# Designing a nanobody against a tRNA-binding domain

The target is the tRNA-binding domain of the phenylalanine--tRNA ligase beta subunit from Porphyromonas gingivalis.

Target sequence: RGGLRGLVIGHVLTCEEHPNSDHLHITTVDVGADAPLQIVCGAPNVAAGQKVVVATVGTTLYHGEEEFAIKKSKIRGVESFGMICSEVEIGVGSSNDGTIVLPSDAPVGMPAA

Starting nanobody, numbered sequentially along the chain: EVQLVESGGGLVQPGGSLTLSCAASGFSIIYANLAWYRQAPGKKRELVAFISHLGRTTYMDSVKGRFTISRDNAKNSVYLQMNSLRAEDTAVYYCAADSYVLTDESWGQGTLVTVSS

Backbone model:
């Protein structure tokens, strides 16, 4: 199973509505790096205080036999430095209706696998 | 080469229906947020419908209940079902995508929808 390498545990510090979308939020996420990452998230359940699975820039995701690298992106005009992941997006389940939320004691910055 | 190609536009009478399609190539839409925009002559481009990478949808108020955005990740396509069309829906419709696996937003060329008697 190659789909979980490069995924880290993040702690959502802030979560604000996106100026250009009802279903997107602009988050800042602590991943154990020098500064938190701004990540635009489309999950309806995302909120400050959560522990989440983050695919940072350069993380490779797999869909079937194809590989896709997470990039510095613009999501509805706002920069995003990663993706907060659902089960389907990382290949660990069938749910794509929200982000994965980890237990509150999950260690920030550690591999999520 | 990332590409979005719209189809399905045309002339339709008020009250009629059209289905717009947008086929993506060069990337998988599984990680993409997808949208339909429209631009009528002399007006600013406006967001019509949005579907997030997790399937959540938003519609402009004037199309709620009449238009449905959907995505088919297996066919790498996004659709706009337009029902109960009105003259005010006349515009060029554009498919747009942004994605965590793309640096820049991608746009289609547009497809013209004309609603007229």
């Amino acid at each position: 199973r190659g789909g979980l390498r490069g995924l880290v545990i993040g702690h959502v510090l802030t979560c604000e509505e996106h100026p250009n979308s009802d279903h997107l939020h602009i988050t800042t996420v602590d991943v154990g790096a020098d500064a938190p990452l701004q990540i635009v998230c489309g999950a309806p359940n995302v909120a400050a205080g959560q522990k989440v699975v983050v695919a940072t820039v350069g993380t490779t995701l797999y869909h079937g036999e194809e590989e896709f690298a997470i990039k510095k992106s613009k999501i509805r005009g706002v920069e995003s430095f990663g993706m907060i992941c659902s089960e389907v997006e990382i290949g660990v389940g069938s749910s794509n209706d929200g982000t994965i939320v980890l237990p509150s004691d999950a260690p920030v910055g550690m591999p999520a696998a | 080469e990332v590409q979005l190609v719209e189809s399905g536009g045309g002339l339709v009478q008020p009250g009629g229906s059209l289905t717009l399609s947008c086929a993506a190539s060069g990337f998988s839409i599984i990680y993409a947020n997808l949208a339909w925009y429209r631009q009528a002559p002399g007006k600013k481009r406006e967001l019509v419908a949005f579907i997030s990478h997790l399937g959540r949808t938003t519609y402009m108020d004037s199309v709620k209940g009449r238009f449905t955005i959907s995505r088919d990740n297996a066919k790498n396509s996004v659709y706009l079902q337009m029902n109960s069309l009105r003259a005010e829906d006349t515009a060029v419709y554009y498919c747009a995508a942004d994605s965590y696996v793309l640096t820049d937003e991608s746009w289609g060329q547009g497809t013209l929808v004309t609603v007229s008697s």

All structures here, and all verdicts on whether a mutation strengthens, weakens or maintains binding, are computed rather than measured.

## Step 1

Problem: In the binder's CDR2, Ser52 grazes target Gly42, while His53 hydrogen-bonds to target Glu89 and, through its backbone, Asn96. What happens with threonine in place of Ser52 and asparagine in place of His53?

Solution: The variant is predicted to bind more tightly and becomes the parent for further mutation. Asn53 keeps both bonds, Thr52 brushes target His23, Leu24 and Gly42, and binder Thr58 gains a hydrogen bond to target Asp22. The loop may fit better, though neither mutation can be credited alone.

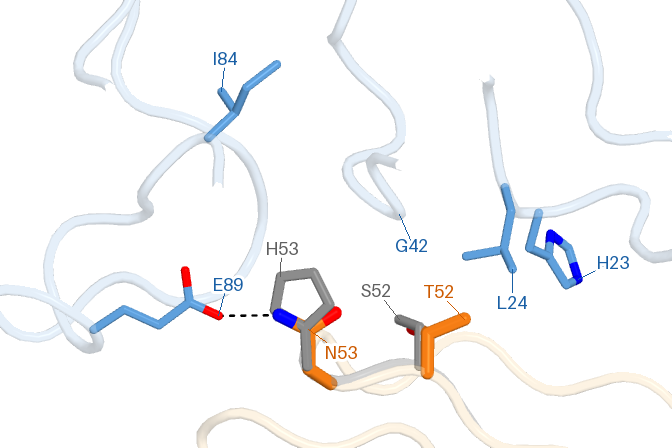
Thr52 and Asn53 (orange) replace serine and histidine (gray) near target His23, Leu24, Gly42 and Glu89 (blue). Here and below, any dashes link polar atoms that lie close in one sampled model; the discussion ignores those that don't recur across predictions.

## Step 2

Problem: Ser28 in CDR1 rests against target Phe68, and Val101 in CDR3 against Phe68 and Ala69. How do leucine in place of Ser28 and glutamate in place of Val101 fare?

Solution: The pair underperforms in silico and is dropped. Leu28 meets target His63 instead of Phe68, Glu101 loses Ala69, and binder Ile30 and Tyr31 lose target His63 and Leu61, respectively. A carboxylate may suit this largely nonpolar patch poorly.

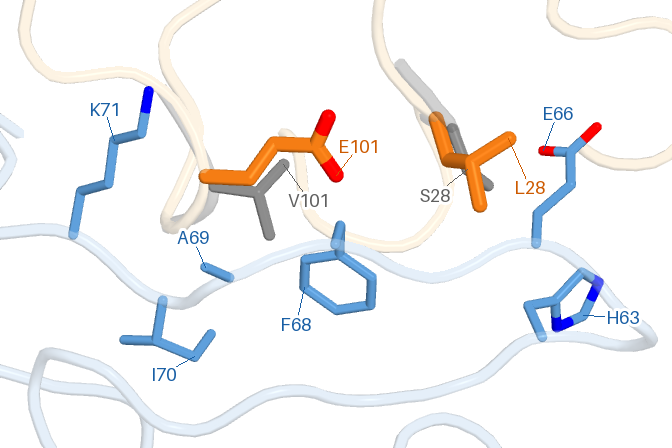
Mutations to Leu28 and Glu101, with target His63, Phe68 and Ala69.

## Step 3

Problem: Tyr100 in CDR3 contacts target Val40, Ile75 and Met83 and hydrogen-bonds to the Val40 and Lys71 backbones. Binder Arg56 leans on target His23, while binder Asn33 and Thr103 skim target Ile75 and Lys71–Lys74, respectively. What follows from valine in place of both Asn33 and Tyr100, histidine in place of Arg56 and glutamate in place of Thr103?

Solution: The set is predicted to impair binding, so the parent stays. Val33 reaches target Arg76, His56 adds Pro44, and Glu103 remains peripheral. Val100 touches target Ile70 and Met83 and keeps the Lys71 bond, but loses Val40 and Ile75. Losing tyrosine's reach and hydroxyl is one plausible cause.

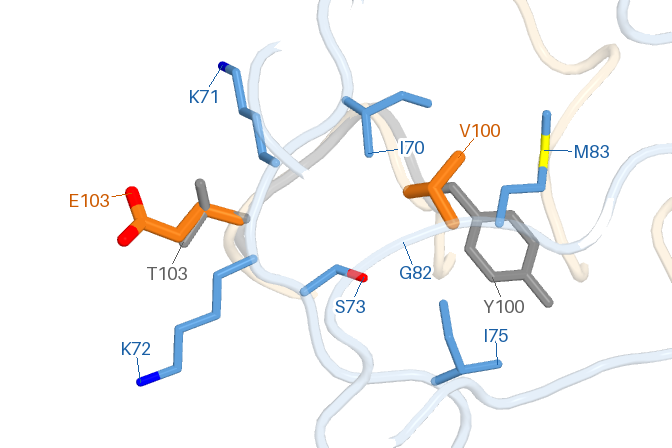
Mutations to Val100 and Glu103, with target Ile70, Lys71, Ile75 and Met83.

## Step 4

Problem: Binder Ile30 touches target His63, the Thr57 backbone bonds to target His23, Thr58 bonds to target Asp22, and Leu102 grazes target Lys71–Ser73. What about leucine in place of Ile30, alanine in place of Thr57, serine in place of Thr58 and asparagine in place of Leu102?

Solution: This combination outperforms the parent in silico, and all four mutations carry forward. Leu30 adds target Val88 and Glu89, Ala57 keeps the backbone bond, Ser58 loses Asp22, and Asn102 stays peripheral. Binder Thr52 and Val101 gain packing against target Gly42 and Ile70, respectively. Which change matters is unresolved.

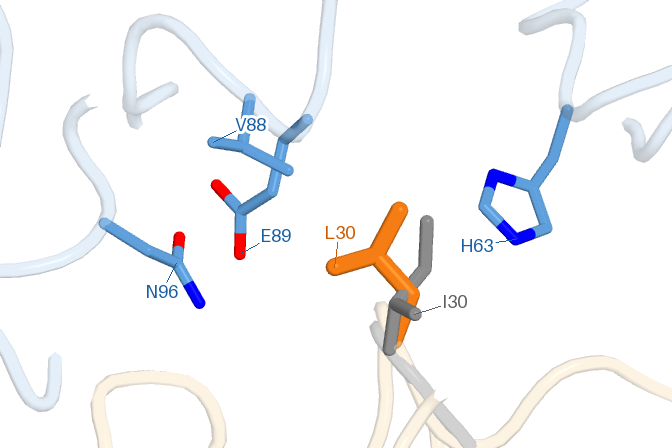
Leucine in place of Ile30, with target His63, Val88 and Glu89.

## Step 5

Problem: Leu30 in CDR1 contacts target His63, Val88 and Glu89. What does isoleucine in place of Leu30 do alone?

Solution: The reversal is predicted to be neutral, and the parent keeps leucine. Ile30 retains only target His63, suggesting that leucine's extra contacts contribute little.

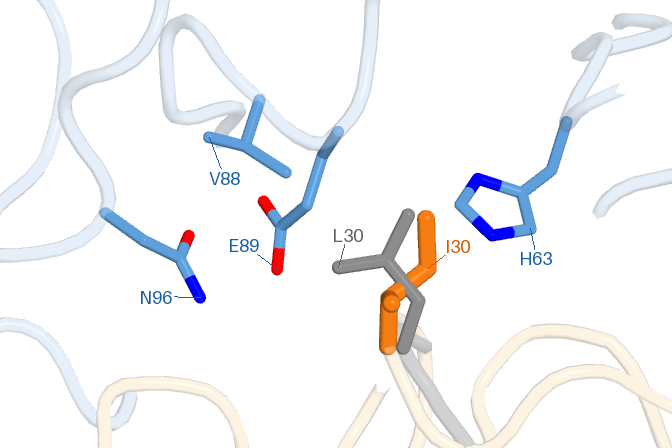
Isoleucine in place of Leu30, with target His63, Val88 and Glu89.

## Step 6

Problem: Binder Leu30 has those same contacts, Thr52 sits against target His23 and Gly42, Asn53 bonds to target Glu89 and Asn96, and Thr103 skims target Lys71–Lys74. What comes of isoleucine in place of Leu30, serine in place of Thr52, histidine in place of Asn53 and glutamate in place of Thr103?

Solution: The variant is predicted to bind far more weakly and is discarded. Ile30 keeps only target His63 and Ser52 scarcely reaches Gly42, although His53 adds a bond to the Gly42 backbone and Glu103 meets Lys71. Since Ile30 alone is neutral, undoing step 1 is a likely cause, with Glu103 not excluded.

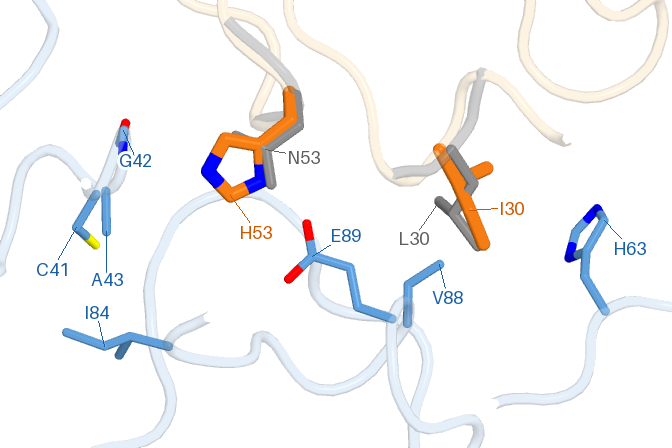
Mutations to His53 and Ile30, with target Gly42, His63 and Glu89.

## Step 7

Problem: Binder Tyr31 lies against target Leu61, Phe68, Met83 and Glu89. In CDR3, Asp98 touches target Ile75 and bonds to the Arg76 backbone, Tyr100 engages target Val40, Lys71, Ile75 and Met83, and Asn102 grazes target Lys71–Ser73. How does the design respond to leucine in place of Tyr31, isoleucine in place of Asp98, tryptophan in place of Tyr100 and aspartate in place of Asn102?

Solution: These mutations are predicted to be strongly deleterious, and none is kept. The complex cannot be modelled reliably, so new contacts are unknown. Changing three well-connected side chains together probably removes too much complementary shape and hydrogen bonding.

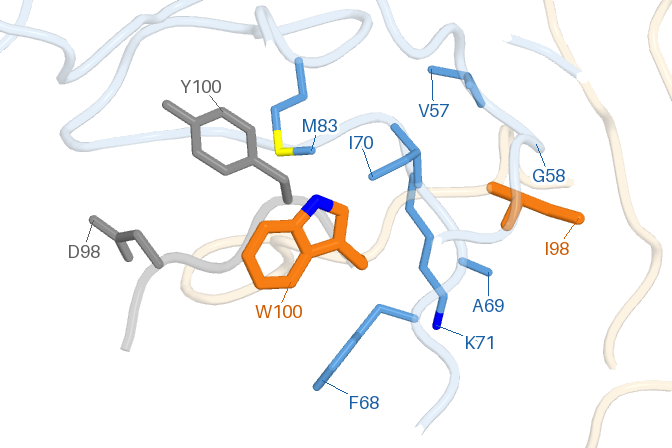
Mutations to Trp100 and Ile98, with target Phe68, Ile70, Lys71 and Met83.

## Step 8

Problem: Arg56 in CDR2 lies along target His23 and Pro44. What is the effect of glycine in place of Arg56?

Solution: Predicted binding is about unchanged, and the parent stands. Gly56 only brushes target His23, and binder Asn53 loses its Asn96 bond. Binder Thr52 gains packing with target Leu24 and a bond to the Gly42 backbone, which may compensate.

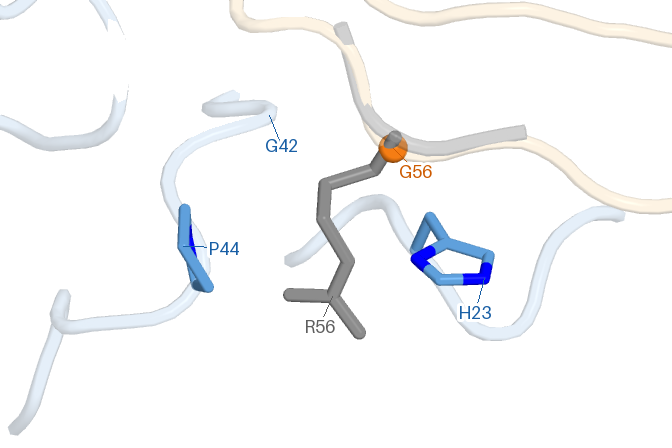
Glycine in place of Arg56, with target His23, Gly42 and Pro44.

## Step 9

Problem: Asn33 in CDR1 scarcely reaches target Leu24 and Ile75, while binder Arg56 still contacts target His23 and Pro44. What if phenylalanine in place of Asn33 accompanies glycine in place of Arg56?

Solution: The pair is predicted to improve binding slightly and forms the new parent. Phe33 settles against target Leu24 and Ile75, while Gly56 grazes His23. Because glycine alone is neutral, the gain probably comes from the larger side chain reaching these two hydrophobic residues.

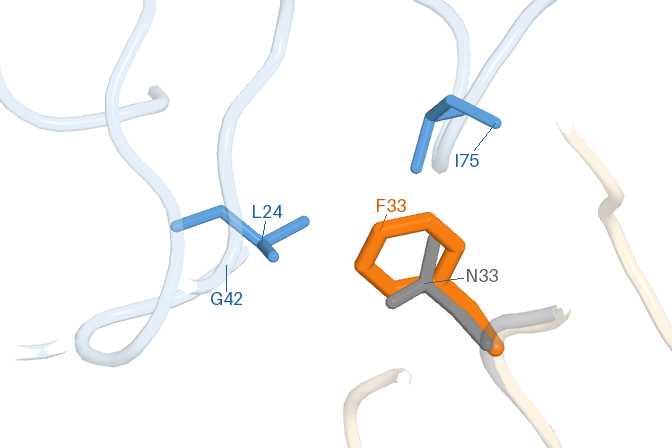
Phenylalanine in place of Asn33, with target Leu24, Gly42 and Ile75.

## Step 10

Problem: Binder Tyr31 spans target Leu61, Phe68, Met83 and Glu89, and binder Val101 covers Phe68 and Ala69. What results from alanine in place of Tyr31 and aspartate in place of Val101?

Solution: The design underperforms by a wide margin in silico and is set aside. Each new residue retains only target Phe68. Alanine probably leaves a gap where the ring was, while aspartate puts charge against a nonpolar surface; their shares cannot be separated.

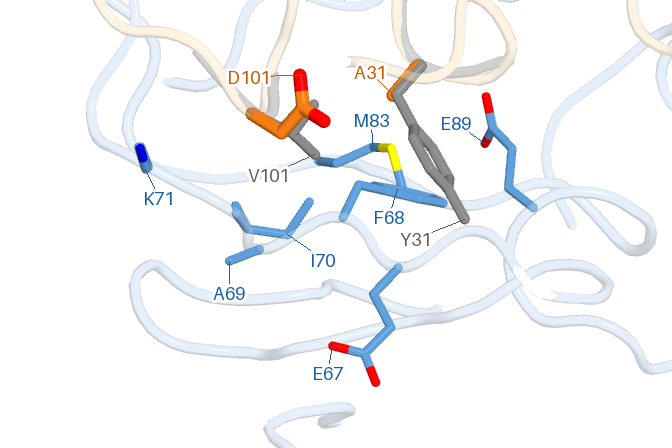
Mutations to Ala31 and Asp101, with target Phe68, Ala69, Met83 and Glu89.

## Step 11

Problem: Binder Phe33 bridges target Leu24 and Ile75. How does glutamine in place of Phe33 compare?

Solution: It is predicted to be neutral, and phenylalanine stays. Gln33 contacts both of the same target residues, so reach seems to matter more here than aromaticity.

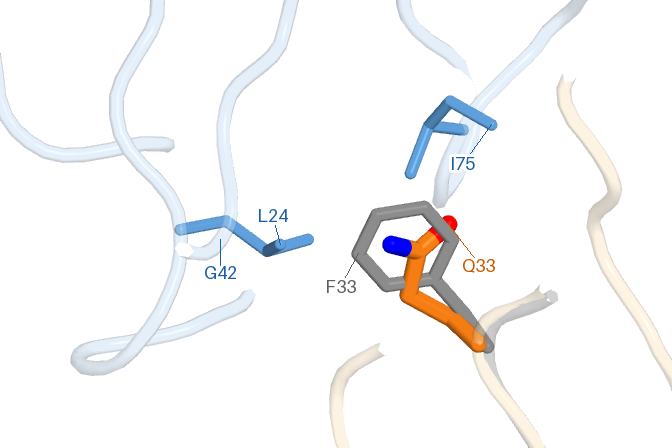
Glutamine in place of Phe33, with target Leu24, Gly42 and Ile75.

## Step 12

Problem: Gly56 in CDR2 makes only glancing contact with target His23. What does glutamine in place of Gly56 do?

Solution: The mutation is predicted to be slightly beneficial and joins the parent. Gln56 lies against target His23 and Pro44. Arginine makes those contacts too, yet only matches glycine, so contacts alone do not explain this small gain.

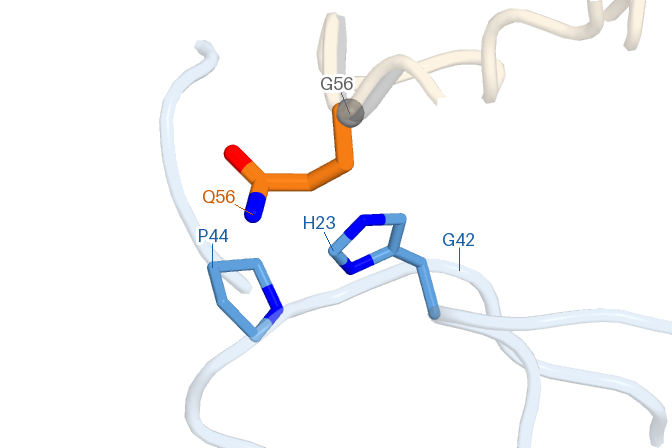
Glutamine in place of Gly56, with target His23, Gly42 and Pro44.

## Step 13

Problem: Binder Gln56 contacts target His23 and Pro44, and Asn102 brushes target Lys71 and Ser73. What happens with glycine in place of Gln56 and leucine in place of Asn102?

Solution: The variant roughly matches the parent in silico and is not adopted. Gly56 gives up the packing, and Leu102 remains at the interface's edge. This suggests that any advantage of Gln56 is marginal.

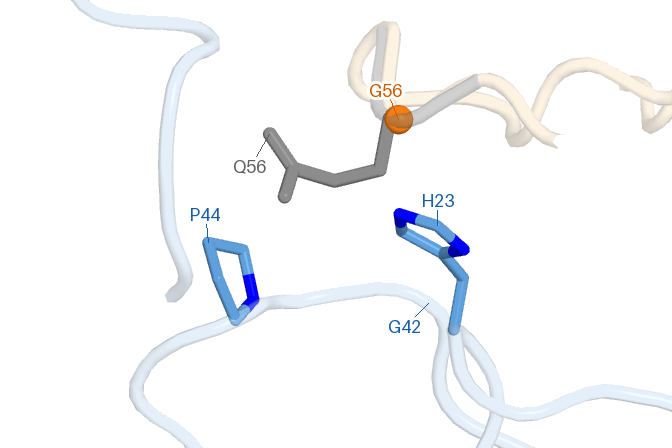
Glycine in place of Gln56, with target His23, Gly42 and Pro44.

## Step 14

Problem: Binder Phe33 touches target Leu24 and Ile75, Val101 touches target Phe68 and Ala69, Thr103 skims target Lys71–Lys74, and Asp104 has no consistent partner. How do asparagine in place of Phe33, threonine in place of Val101 and glutamate in place of both Thr103 and Asp104 fare?

Solution: Together they are predicted to be neutral, leaving the parent unchanged. Asn33 loses close packing, valine-shaped Thr101 keeps both contacts, Glu103 meets target Lys71, and Glu104 stays unengaged. Glutamate beside lysine might offset a small loss at position 33.

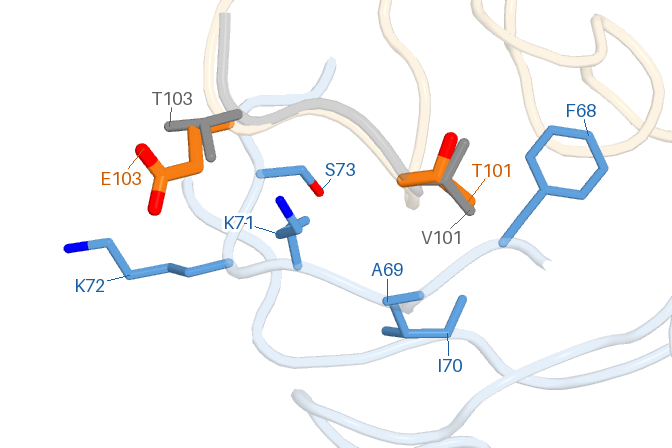
Mutations to Thr101 and Glu103, with target Phe68, Ala69 and Lys71.

## Step 15

Problem: Binder Leu30 meets target His63, Val88 and Glu89, while Asn102 grazes target Lys71 and Ser73. What about isoleucine in place of Leu30 with leucine in place of Asn102?

Solution: Predicted binding holds level, and the parent is retained. Ile30 keeps only target His63, and Leu102 makes little contact. By elimination, the gain in step 4 may stem from binder Ala57, Ser58 or both.

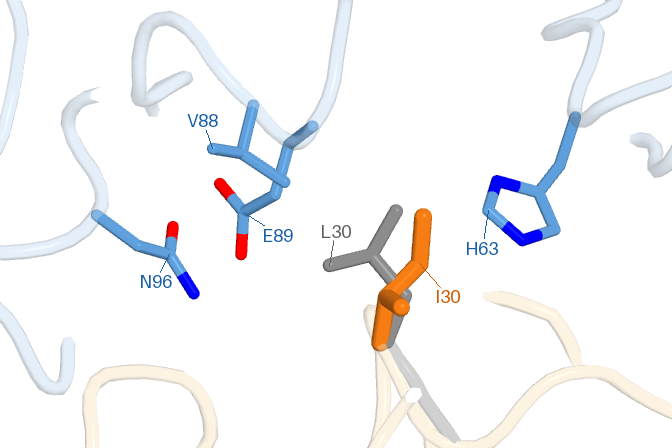
Isoleucine in place of Leu30, with target His63, Val88 and Glu89.

## Step 16

Problem: Binder Phe33 rests on target Leu24 and Ile75, and the Ala57 backbone bonds to target His23. What follows from asparagine in place of Phe33 and threonine in place of Ala57?

Solution: This design is predicted to bind more weakly and is dropped. Asn33 only brushes its two neighbours, while Thr57 preserves the bond. Lost packing may contribute, but Asn33 is tolerated in step 14, so threonine may carry a cost that its contacts do not reveal.

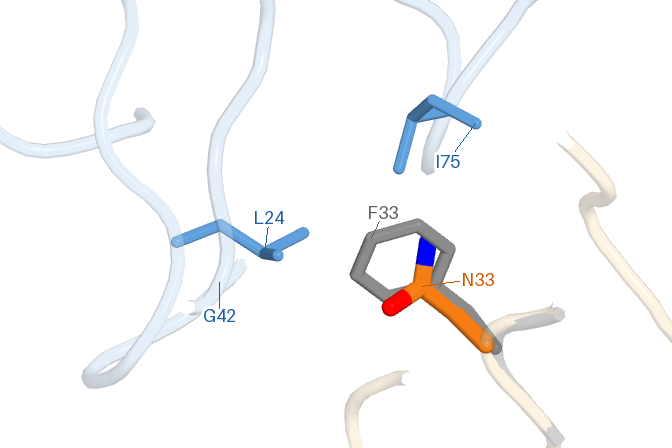
Asparagine in place of Phe33, with target Leu24, Gly42 and Ile75.

## Step 17

Problem: Binder Thr52 lightly touches target His23, Leu24 and Gly42, and Asp98 contacts target Ile75 and bonds to the Arg76 backbone. What do arginine in place of Thr52 and tyrosine in place of Asp98 bring?

Solution: They are predicted to impair binding severely, so the parent stays. Arg52 presses against all three neighbours and bonds to the target's His23 and Gly42 backbones. Tyr98 contacts target Ile75 and Arg76, but both it and framework Tyr37 now lack hydrogen bonds to Arg76. Losing those bonds and a negative charge near arginine may outweigh the added contacts.

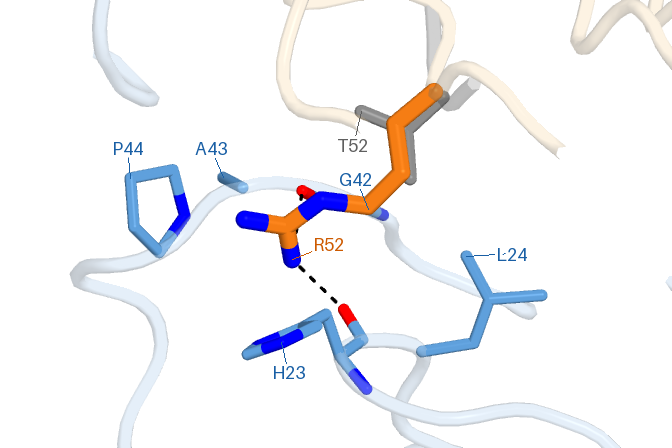
Arginine in place of Thr52, with target His23, Leu24 and Gly42.

## Step 18

Problem: In CDR2, Asn53 bonds to target Glu89, and Leu54 nestles against target Ala43, Asn96 and Gly98. How do histidine in place of Asn53 and asparagine in place of Leu54 perform?

Solution: The pair is predicted to be deleterious and is not kept. His53 holds target Glu89 and adds a backbone bond to Asn96. Asn54 trades leucine's packing for contact with target Pro44 and hydrogen bonds to Ala43 and Asn96. These bonds may not repay the cost of stripping water from polar groups, though histidine could also be responsible.

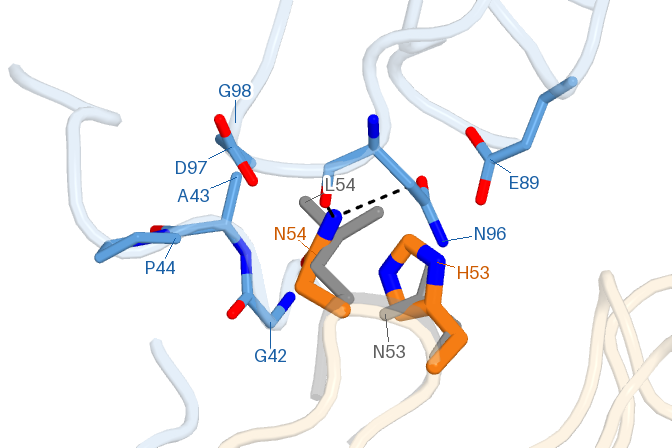
Mutations to Asn54 and His53, with target Ala43, Pro44, Glu89 and Asn96.

## What this target wants from a binder

The best design is the parent from step 12, predicted to bind far more tightly than the start, with a confidently modelled interface. It carries the new residues Leu30, Phe33, Thr52, Asn53, Gln56, Ala57, Ser58 and Asn102.

Final sequence: EVQLVESGGGLVQPGGSLTLSCAASGFSILYAFLAWYRQAPGKKRELVAFITNLGQASYMDSVKGRFTISRDNAKNSVYLQMNSLRAEDTAVYYCAADSYVNTDESWGQGTLVTVSS

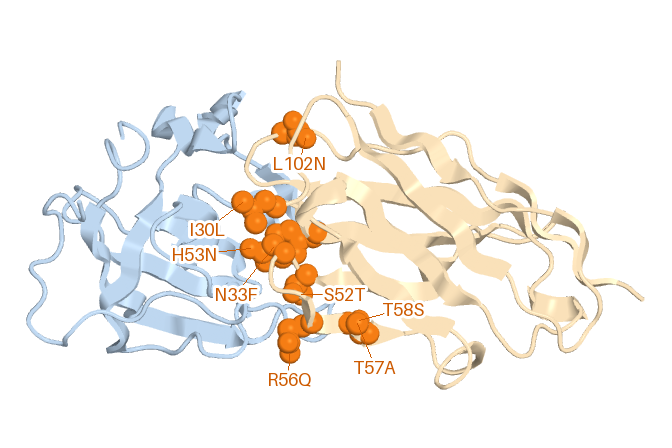
The final complex, with the target pale blue, the binder pale orange and side chains that differ from the start as orange spheres.

The predictions favor preserving the binder's well-connected core, although its members are only mutated in groups. Tyr31 supplies a broad ring for target Leu61, Phe68 and Met83, and Tyr100 reaches Met83 and the Val40 backbone. Asp98 and the unmutated Tyr37 hydrogen-bond to target Arg76. Beside target Phe68, position 101 seems to suit a compact, uncharged residue such as valine or threonine.

In CDR2, the predictions favor Thr52 with Asn53, which bonds to target Glu89, along with hydrophobic Leu54 and the small Ala57–Ser58 pair. Position 33 benefits modestly from a side chain long enough to reach target Leu24 and Ile75. Binder positions 30, 56 and 102 are comparatively forgiving.

The predictions disfavor combinations that shrink the core tyrosines, put an acid at 101, restore histidine at 53 or bring bulky residues to 52 and 98. Extra contacts alone are no assurance of tighter predicted binding.